The target is bovine oocyte-expressed protein homolog: MVDNAGDYEARGDRLLGFPLPSPRVRIRPWWFPAQELRNPLVFFLEAWLADLIFGPDRALVPEMEWMSQALLMVDAVDAGNLVEVTVFARPAVQRQVKSVLLSQASVHREQRARAEKMEQLEEFLKAQAPGPQVPQHPVA

The starting antibody Fv, numbered sequentially along each chain (H: heavy, L: light; target residues have no prefix): VH: QVQLQESGPGLVKPSQTLSLTCSFSGFSLTSEKDGVGWIRQPSGKGLEWLAHIYDSDFQFYNPSLKSRLTISKDTSKNQVSLKITSVTAADTAVYFCAHDNLEIIGSDYWGQGTLVTVSS VL: DIQMTQSTSSLSASVGDRVTITCRASQSINGLLNWYQQKPGKAVKLLIYYASTLQSGVPSRFSGSGSGTDYTLTISSLQQEDFATYFCQQRNVFRSTFGQGTKLEIK

Backbone model:
């Protein structure tokens, strides 16, 4: 199930791919240099981030590719706990794309952590109070 | 301390190319987390994003305007330039440049803007 | 493209009022929404990023909330210096779209 994309060609055809002989890289965009298909950058994100960043069914990936002048693959791995992100581009663009995607992931992670902390505080206050209490924790 | 200043021609004739420069200090485009964006505002109207540029060739354009826009940088001078080709009266606006902060995914510091009028 | 709609173009209020400004996205934007303040003669100021996080130096009377497609900016007790135009912005790294703005005027 899991591909090691660090030293290998990235998979262009996902399991839900097209019936034609057209993998994801089947028709390289005319603007994309062939030499940039070598040595892609690979990194991982928690699977719950995938729809938030890439849209449902990766619907935002084509526009991200067009706007960033890179090719992207986003594959579920680790029994669906992670997504593997593969970036084909010049090395500087690879690093920039990774940096921007990690920044977006960090923003979502922080918001989730704040929400979980607020839930924990509410449950704690509810368990300790015989009646309603006003939380003293600031809401941001 | 982040500061940005726009400069431009003030008046441009239709069909010509509008050229704008953003000079900035307090950051550089050598960090993957810093960028410069261009935003415009026609008189009495809302804001319209035009383009962002970051380190390397990492740059994005408003798709509705992409065929007419070129953003470029001179990292040694801390400057970013924007060109808009084939201008019309619809391009009359105040043009802003802003620091784009990828750590928060927002434009946290803006210049004061420069008015460009397209008139024959 | 994602469209951002601020249905109220102008809003009148008095000092001390609680004011709410709304912004709606044409599709879910997952909290990737910023609020900006624009005053004549001054640089545009980022108030709130990621729907609800206050930018440093922004008074605590400002707050943001919302999810999915519906977002609000709230000023809990309006001050004289808060009369301005307010813009929402959908923003991920690859896209930026502003709402049309809501001008907040003295009643």
């Amino acid at each position: 199930m899991v591909d090691n994309a660090g030293d290998y060609e990235a998979r262009g055809d996902r399991l839900l791919g097209f019936p034609l002989p057209s993998p994801r890289v089947r028709i390289r965009p005319w603007w994309f240099p062939a030499q940039e298909l070598r040595n892609p950058l690979v990194f991982f994100l928690e699977a719950w981030l995938a729809d938030l960043i890439f849209g449902p069914d990766r619907a935002l990936v084509p526009e991200m590719e067009w706007m960033s002048q890179a090719l992207l693959m986003v594959d579920a791995v680790d029994a669906g706990n992670l997504v593997e992100v593969t970036v084909f581009a010049r090395p500087a663009v690879q690093r920039q794309v990774k940096s921007v995607l990690l920044s977006q992931a960090s923003v979502h992670r922080e918001q989730r952590a704040r929400a979980e902390k607020m839930e924990q505080l509410e449950e704690f206050l509810k368990a300790q109070a015989p009646g309603p209490q006003v939380p003293q924790h600031p809401v941001a | 301390q982040v500061q940005l200043q726009e400069s431009g021609p003030g008046l441009v004739k239709p069909s010509q190319t509008l050229s704008l420069t953003c000079s900035f200090s307090g950051f550089s485009l050598t960090s993957e987390k810093d960028g410069v964006g261009w935003i415009r505002q026609p008189s009495g109207k809302g804001l319209e994003w035009l383009a962002h540029i970051y380190d390397s060739d990492f740059q994005f354009y408003n798709p509705s305007l992409k065929s007419r826009l070129t953003i470029s940088k001179d990292t040694s001078k801390n400057q970013v330039s924007l060109k808009i080709t084939s201008v019309t009266a619809a391009d009359t606006a105040v043009y802003f440049c802003a620091h784009d902060n990828l750590e928060i995914i927002g434009s946290d510091y803006w210049g004061q803007g420069t008015l460009v009028t397209v008139s024959s | 493209d994602i469209q951002m709609t601020q249905s109220t173009s102008s809003l009148s209020a008095s000092v001390g009022d609680r004011v709410t400004i709304t912004c709606r996205a044409s599709q879910s934007i997952n909290g990737l929404l910023n609020w900006y303040q624009q005053k004549p003669g001054k640089a545009v100021k980022l108030l709130i990023y990621y729907a609800s996080t206050l930018q440093s130096g922004v008074p605590s009377r400002f707050s943001g909330s919302g999810s999915g497609t519906d977002y609000t900016l709230t000023i809990s007790s309006l001050q004289q210096e808060d009369f301005a135009t307010y813009f929402c912005q959908q923003r991920n790294v690859f896209r930026s779209t502003f709402g049309q703005g809501t001008k907040l005027e003295i009643k």

Every structure here is modelled, and every effect comes from comparing computed interfaces rather than from measurement.

## Round 1

Q: What do H:F58L and L:V93I do to the starting design?

A: Predicted affinity barely moves, so the start remains the reference, the best design so far. H:Leu58 keeps Ser68 and Gln96 but loses the ring's contacts with Val93, Val97 and Val100. L:Ile93 retains Val100 and adds Gln104, so gains may offset losses.

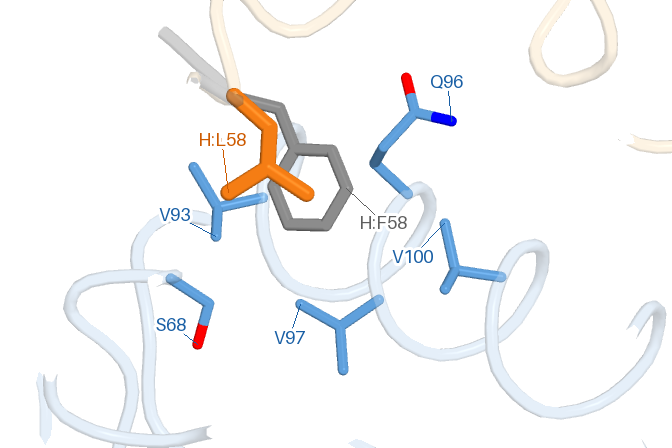
H:F58L, old side chain gray and new orange, with target Ser68, Val93, Gln96, Val97 and Val100 in blue. Dashes in these pictures mark polar contacts in a single prediction; the text goes by what most predictions agree on, which may be fewer bonds.

## Round 2

Q: How do L:N92Y and L:V93Y in CDR-L3 fare?

A: The pair is predicted to improve binding and becomes the reference. L:Asn92 only grazes Gln104, whereas L:Tyr92 lies against Leu60 and hydrogen-bonds to the Leu52 backbone. Light position 93 trades Val100 for Leu60 and Glu63. Covering hydrophobic Leu60 plausibly helps, though neither tyrosine can be credited alone.

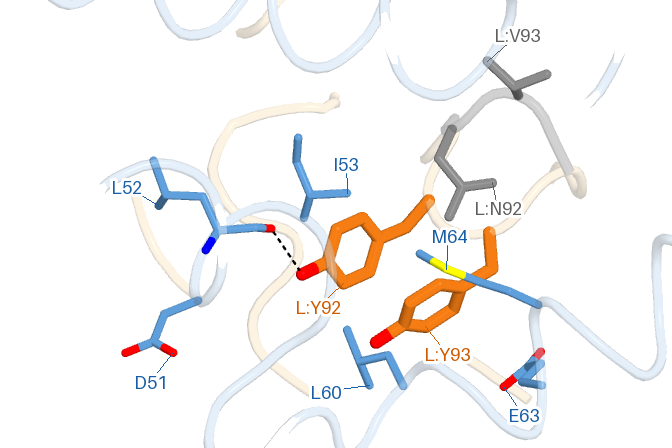
L:N92Y and L:V93Y near Leu52, Leu60 and Glu63, with the old binder laid onto the new pose.

## Round 3

Q: What follows from L:Y93I alone?

A: Predicted binding is about the same, and the reference stands. Isoleucine keeps Leu60 and Glu63 and adds Met64, suggesting that this position does not need an aromatic ring.

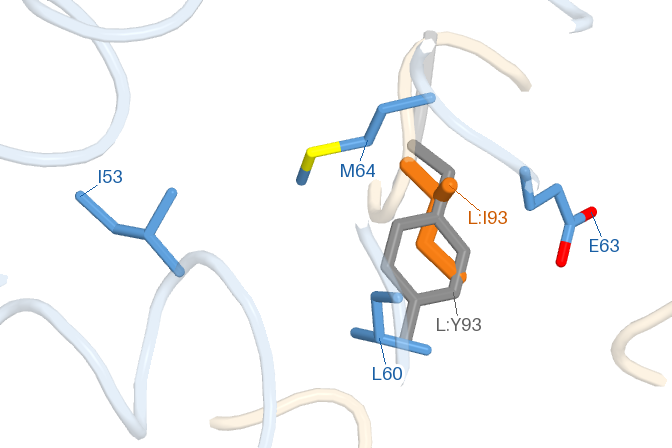
L:Y93I beside Leu60, Glu63 and Met64.

## Round 4

Q: What does L:F94M do next door?

A: Predicted affinity rises, and the substitution is kept. Phenylalanine touches Met64, Met67, Ser68, Val100 and Leu101; methionine touches Met67, Val97 and Val100. A flexible hydrophobic chain may fit between these helical residues more comfortably than a rigid ring, although the contacts alone do not explain the gain.

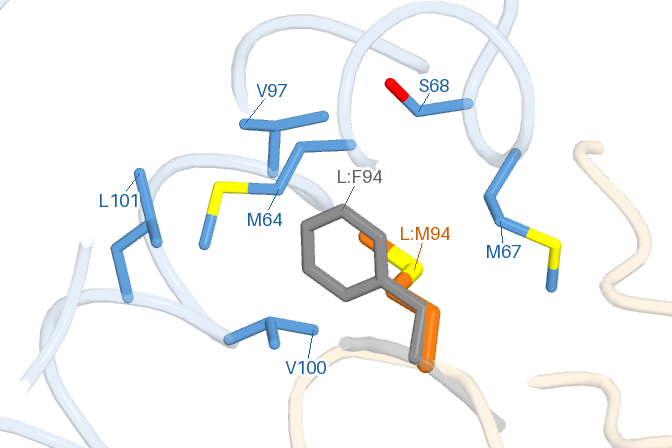
L:F94M among Met64, Met67, Val97 and Val100.

## Round 5

Q: How does the design respond to H:E32H with L:Y92V?

A: Predicted affinity holds roughly steady, and neither is adopted. H:His32 preserves the packing and backbone hydrogen bond with Ser99. L:Val92 loses tyrosine's bonds to the Leu52 and Ile53 backbones and scarcely reaches Leu60. New contacts, H:Phe58 with Gln96 and L:Tyr93 with Met67, may compensate.

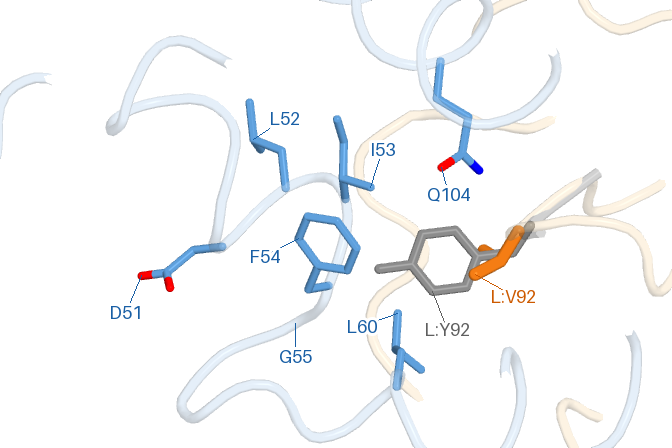
L:Y92V near Leu52, Ile53, Leu60 and Gln104.

## Round 6

Q: What happens with H:F58L by itself?

A: It is predicted to impair binding, so H:Phe58 stays. Leucine retains Ser68 and Val93 and picks up Gln96, but gives up Met67 and Gln69. The broader ring probably spans this surface better; round 1 may have masked that through its different CDR-L3.

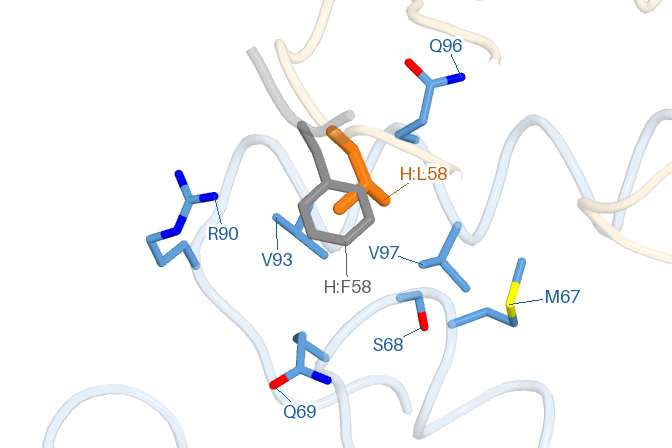
H:F58L with Met67, Ser68, Gln69, Val93 and Gln96.

## Round 7

Q: Where do L:Y92F and L:Y93I lead?

A: Predicted affinity probably falls, leaving the reference in place. Lacking a hydroxyl, L:Phe92 keeps Leu60 but loses the bonds to the Leu52 and Ile53 backbones. L:Tyr93, which in this reference contacts Met64, Val100 and Leu101, gives way to an isoleucine on Leu60 and Glu63. Either change could contribute.

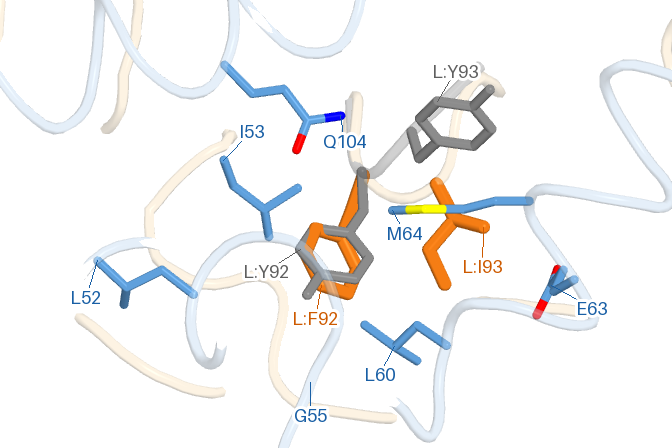
L:Y92F and L:Y93I near Leu52, Ile53, Leu60, Glu63 and Met64.

## Round 8

Q: What is the effect of L:Y92W with L:M94T?

A: Together they are predicted to impair binding and are dropped. Tryptophan spreads across Leu60, Glu63, Met64 and Met67 but lacks tyrosine's hydrogen bonds. Threonine keeps only Val100, losing Met67 and Val97. A short polar residue may suit this hydrophobic patch poorly, but its effect is not isolated.

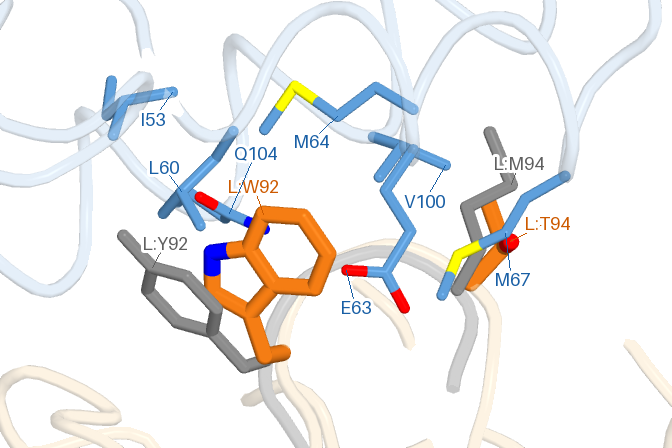
L:Y92W and L:M94T with Leu60, Met64, Met67 and Val100.

## Round 9

Q: How do H:F60L and L:N30Q compare with the reference?

A: Predicted affinity rises slightly, and both carry forward. Heavy position 60 switches from Gln96 to Met67, a plausible hydrophobic partner for leucine. L:Gln30 still rests on Leu52 but loses asparagine's bond to that residue's backbone. Their separate contributions are unknown.

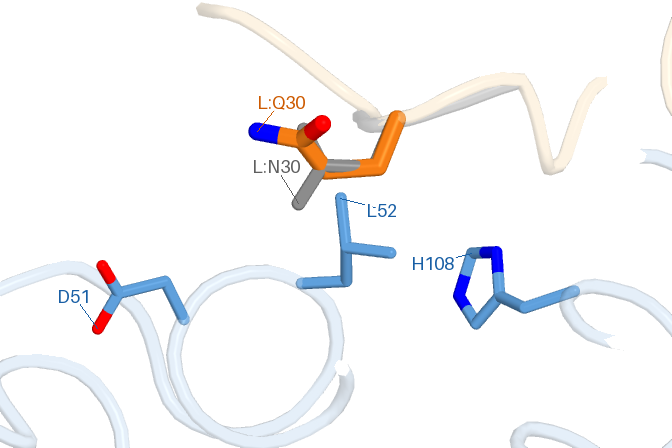
L:N30Q with Asp51, Leu52 and His108.

## Round 10

Q: What if H:E32D accompanies the reversal L:Q30N?

A: Predicted binding changes little, and the reference is retained. The shorter H:Asp32 loses a salt bridge to Arg95 while keeping backbone bonds to Gln96 and Ser99. L:Asn30 regains its bond to Leu52, and H:Asp57 forms a salt bridge with Arg90, perhaps balancing the loss.

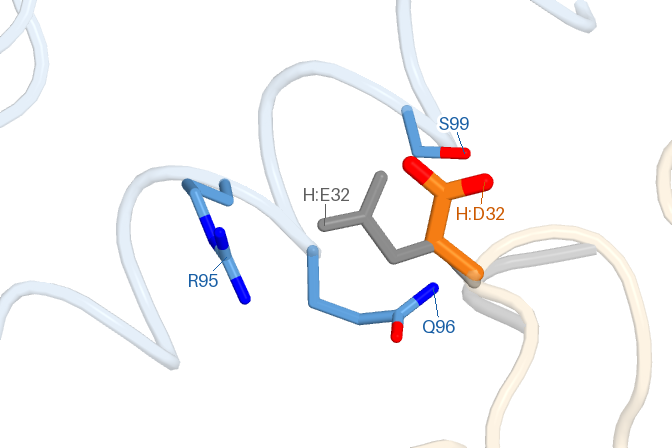
H:E32D beside Arg95, Gln96 and Ser99.

## Round 11

Q: What comes of H:S56G in CDR-H2?

A: This substitution is predicted to improve binding slightly and joins the reference. Serine's contact with Ala92 is replaced by a backbone hydrogen bond to Arg90, in a target loop. Glycine's flexibility may let the main chain adopt the geometry that this bond requires.

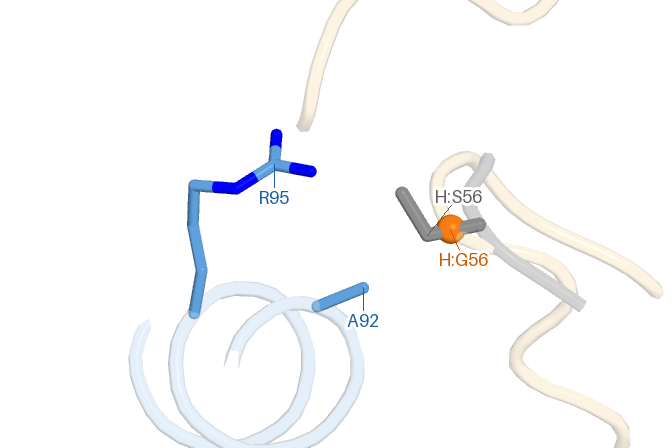
H:S56G near Ala92 and Arg95.

## Round 12

Q: How do H:D55E and L:R95L affect the design?

A: Predicted affinity falls, so neither is kept. Either acid at heavy position 55 merely brushes Gln96. L:Leu95 preserves the Met67 contact but cannot replace arginine's salt bridge to Glu63. That lost charge pair is the likelier cause, though it is not tested separately.

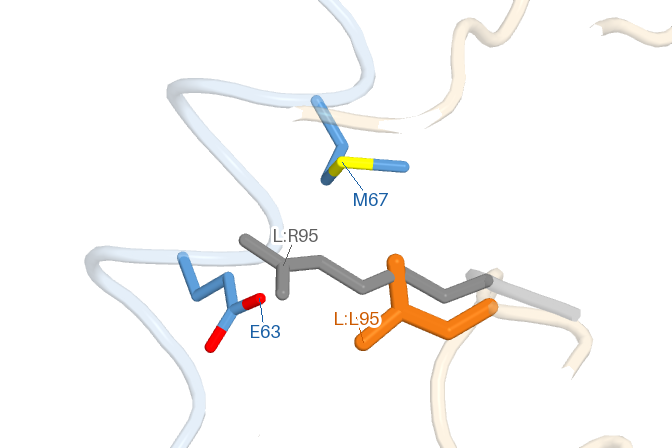
L:R95L with Glu63 and Met67.

## Round 13

Q: What results from pairing H:G56I with L:Y92V?

A: The combination is predicted to impair binding and is set aside. Neither new residue makes a lasting contact: glycine's bond to Arg90 disappears, as does tyrosine's hold on Leu52 and Leu60. Since L:Val92 is tolerated in round 5, H:Ile56 is suspect, although the backgrounds differ.

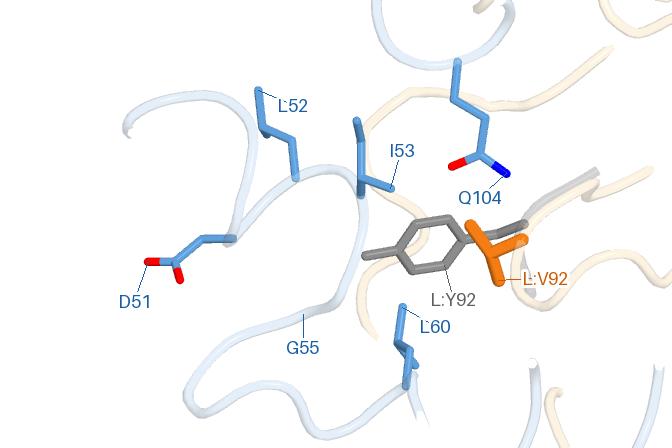
L:Y92V with Leu52, Ile53 and Leu60.

## Round 14

Q: And L:Y92L on its own?

A: Predicted affinity is essentially level, and L:Tyr92 remains. Leucine still covers Leu60 without bonding to the Leu52 backbone. That bond therefore seems dispensable here, perhaps because new ones form elsewhere, including between H:Asp57 and Arg90.

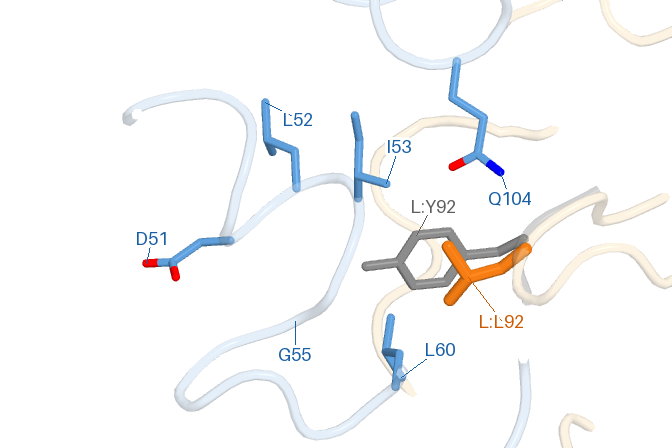
L:Y92L near Leu52, Ile53 and Leu60.

## Round 15

Q: What do H:G56I and H:L60S do together?

A: Predicted affinity falls sharply, and the reference stands. H:Ile56 loses the Arg90 bond and only skims Arg95 and Ser99, while H:Ser60 gives up Met67. The binder shifts on the target, and H:Glu32 loses its bonds to Gln96 and Ser99. Adding bulk at one CDR-H2 site while removing hydrophobic packing at another may unseat the loop.

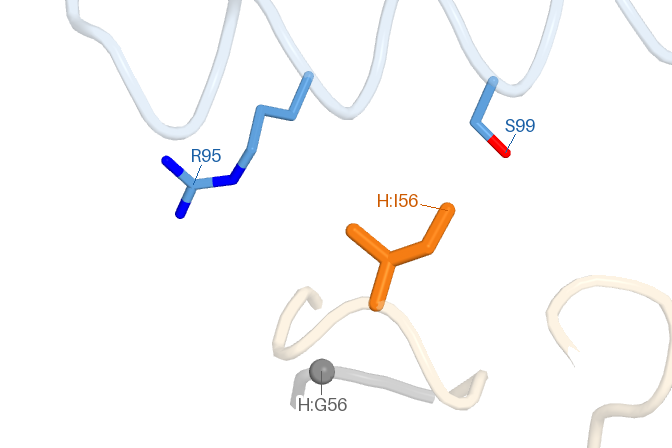
H:G56I near Arg95 and Ser99, with the old binder laid onto the new pose.

## Round 16

Q: How does H:E32D behave alone?

A: It leaves predicted binding much as it is and is not adopted. Both acids touch Ser99 and make backbone bonds to Gln96 and Ser99, so side-chain length appears to matter little.

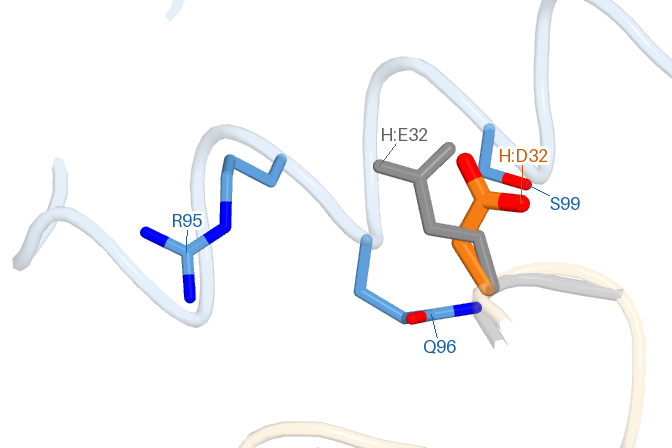
H:E32D with Arg95, Gln96 and Ser99.

## Round 17

Q: What about H:E103K with the reversal L:M94F?

A: No clear change in predicted affinity follows, so the reference stays. Heavy position 103 hardly reaches Val107 with either charge. L:Phe94 adds Met67, Ser68 and Leu101 to methionine's current Met64 and Val100, while H:Gly56 loses its Arg90 bond. Methionine's earlier advantage may depend on context or be hidden by the second substitution.

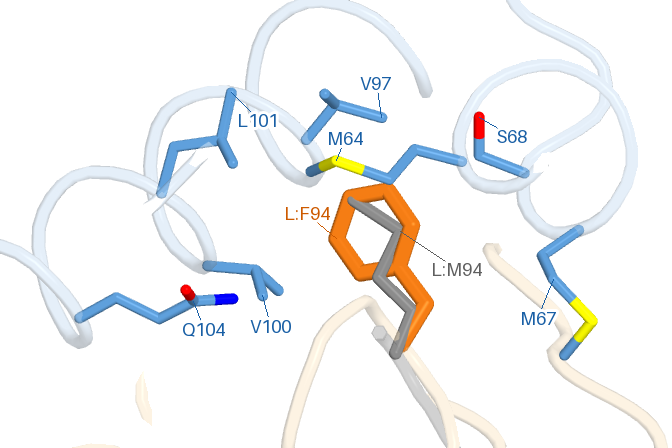
L:M94F among Met64, Met67, Ser68, Val100 and Leu101.

## Round 18

Q: How do H:I104Y and L:M94L fare?

A: They are predicted to impair binding slightly and are not kept. H:Tyr104 loses isoleucine's marginal contact with Val107. L:Leu94 keeps Met64 but exchanges Val100 for Met67. Its branched shape may fit less well, though either substitution could be responsible.

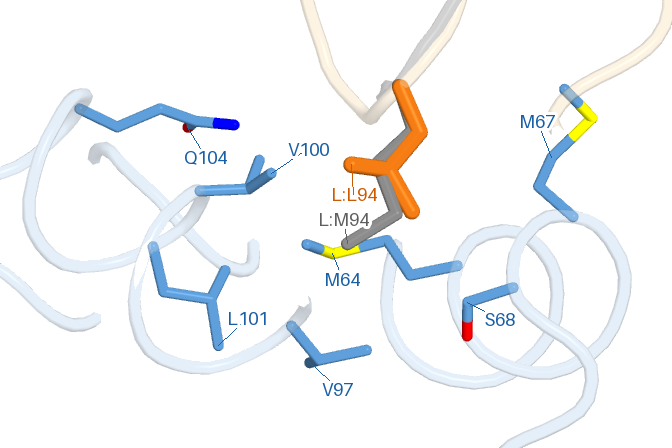
L:M94L with Met64, Met67 and Val100.

## What the target wants

The best design overall comes from round 11 and carries H:S56G, H:F60L, L:N30Q, L:N92Y, L:V93Y and L:F94M. Its predicted binding is far better than the start's.

Its sequence: VH: QVQLQESGPGLVKPSQTLSLTCSFSGFSLTSEKDGVGWIRQPSGKGLEWLAHIYDGDFQLYNPSLKSRLTISKDTSKNQVSLKITSVTAADTAVYFCAHDNLEIIGSDYWGQGTLVTVSS VL: DIQMTQSTSSLSASVGDRVTITCRASQSIQGLLNWYQQKPGKAVKLLIYYASTLQSGVPSRFSGSGSGTDYTLTISSLQQEDFATYFCQQRYYMRSTFGQGTKLEIK

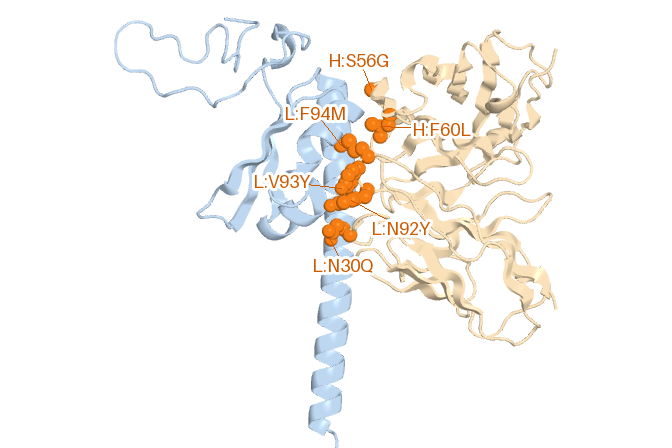
The final complex, with the target pale blue, the binder pale orange and side chains that differ from the start as orange spheres.

The predictions favor hydrophobic coverage of the target's helices. That means an aromatic H:Phe58 against Ser68, Val93 and Val97, H:Leu60 on Met67, and a flexible L:Met94 between Met64 and Val100. Tyrosines at light positions 92 and 93 cover Leu60, although leucine at 92 or isoleucine at 93 does about as well in single substitutions. H:Leu102, H:Ile105 and L:Tyr50 extend the interface from Val100 to Gln111, but alternatives there are untested.

Around this core, the predictions favor a positive L:Arg95 opposite Glu63 and a small H:Gly56 near Arg90. Heavy position 32, which bonds through its backbone, is more permissive. They disfavor shrinking H:Phe58 to leucine and, on the evidence of paired substitutions only, isoleucine at heavy 56, small polar residues at heavy 60 or light 94, and removing the charge at light 95.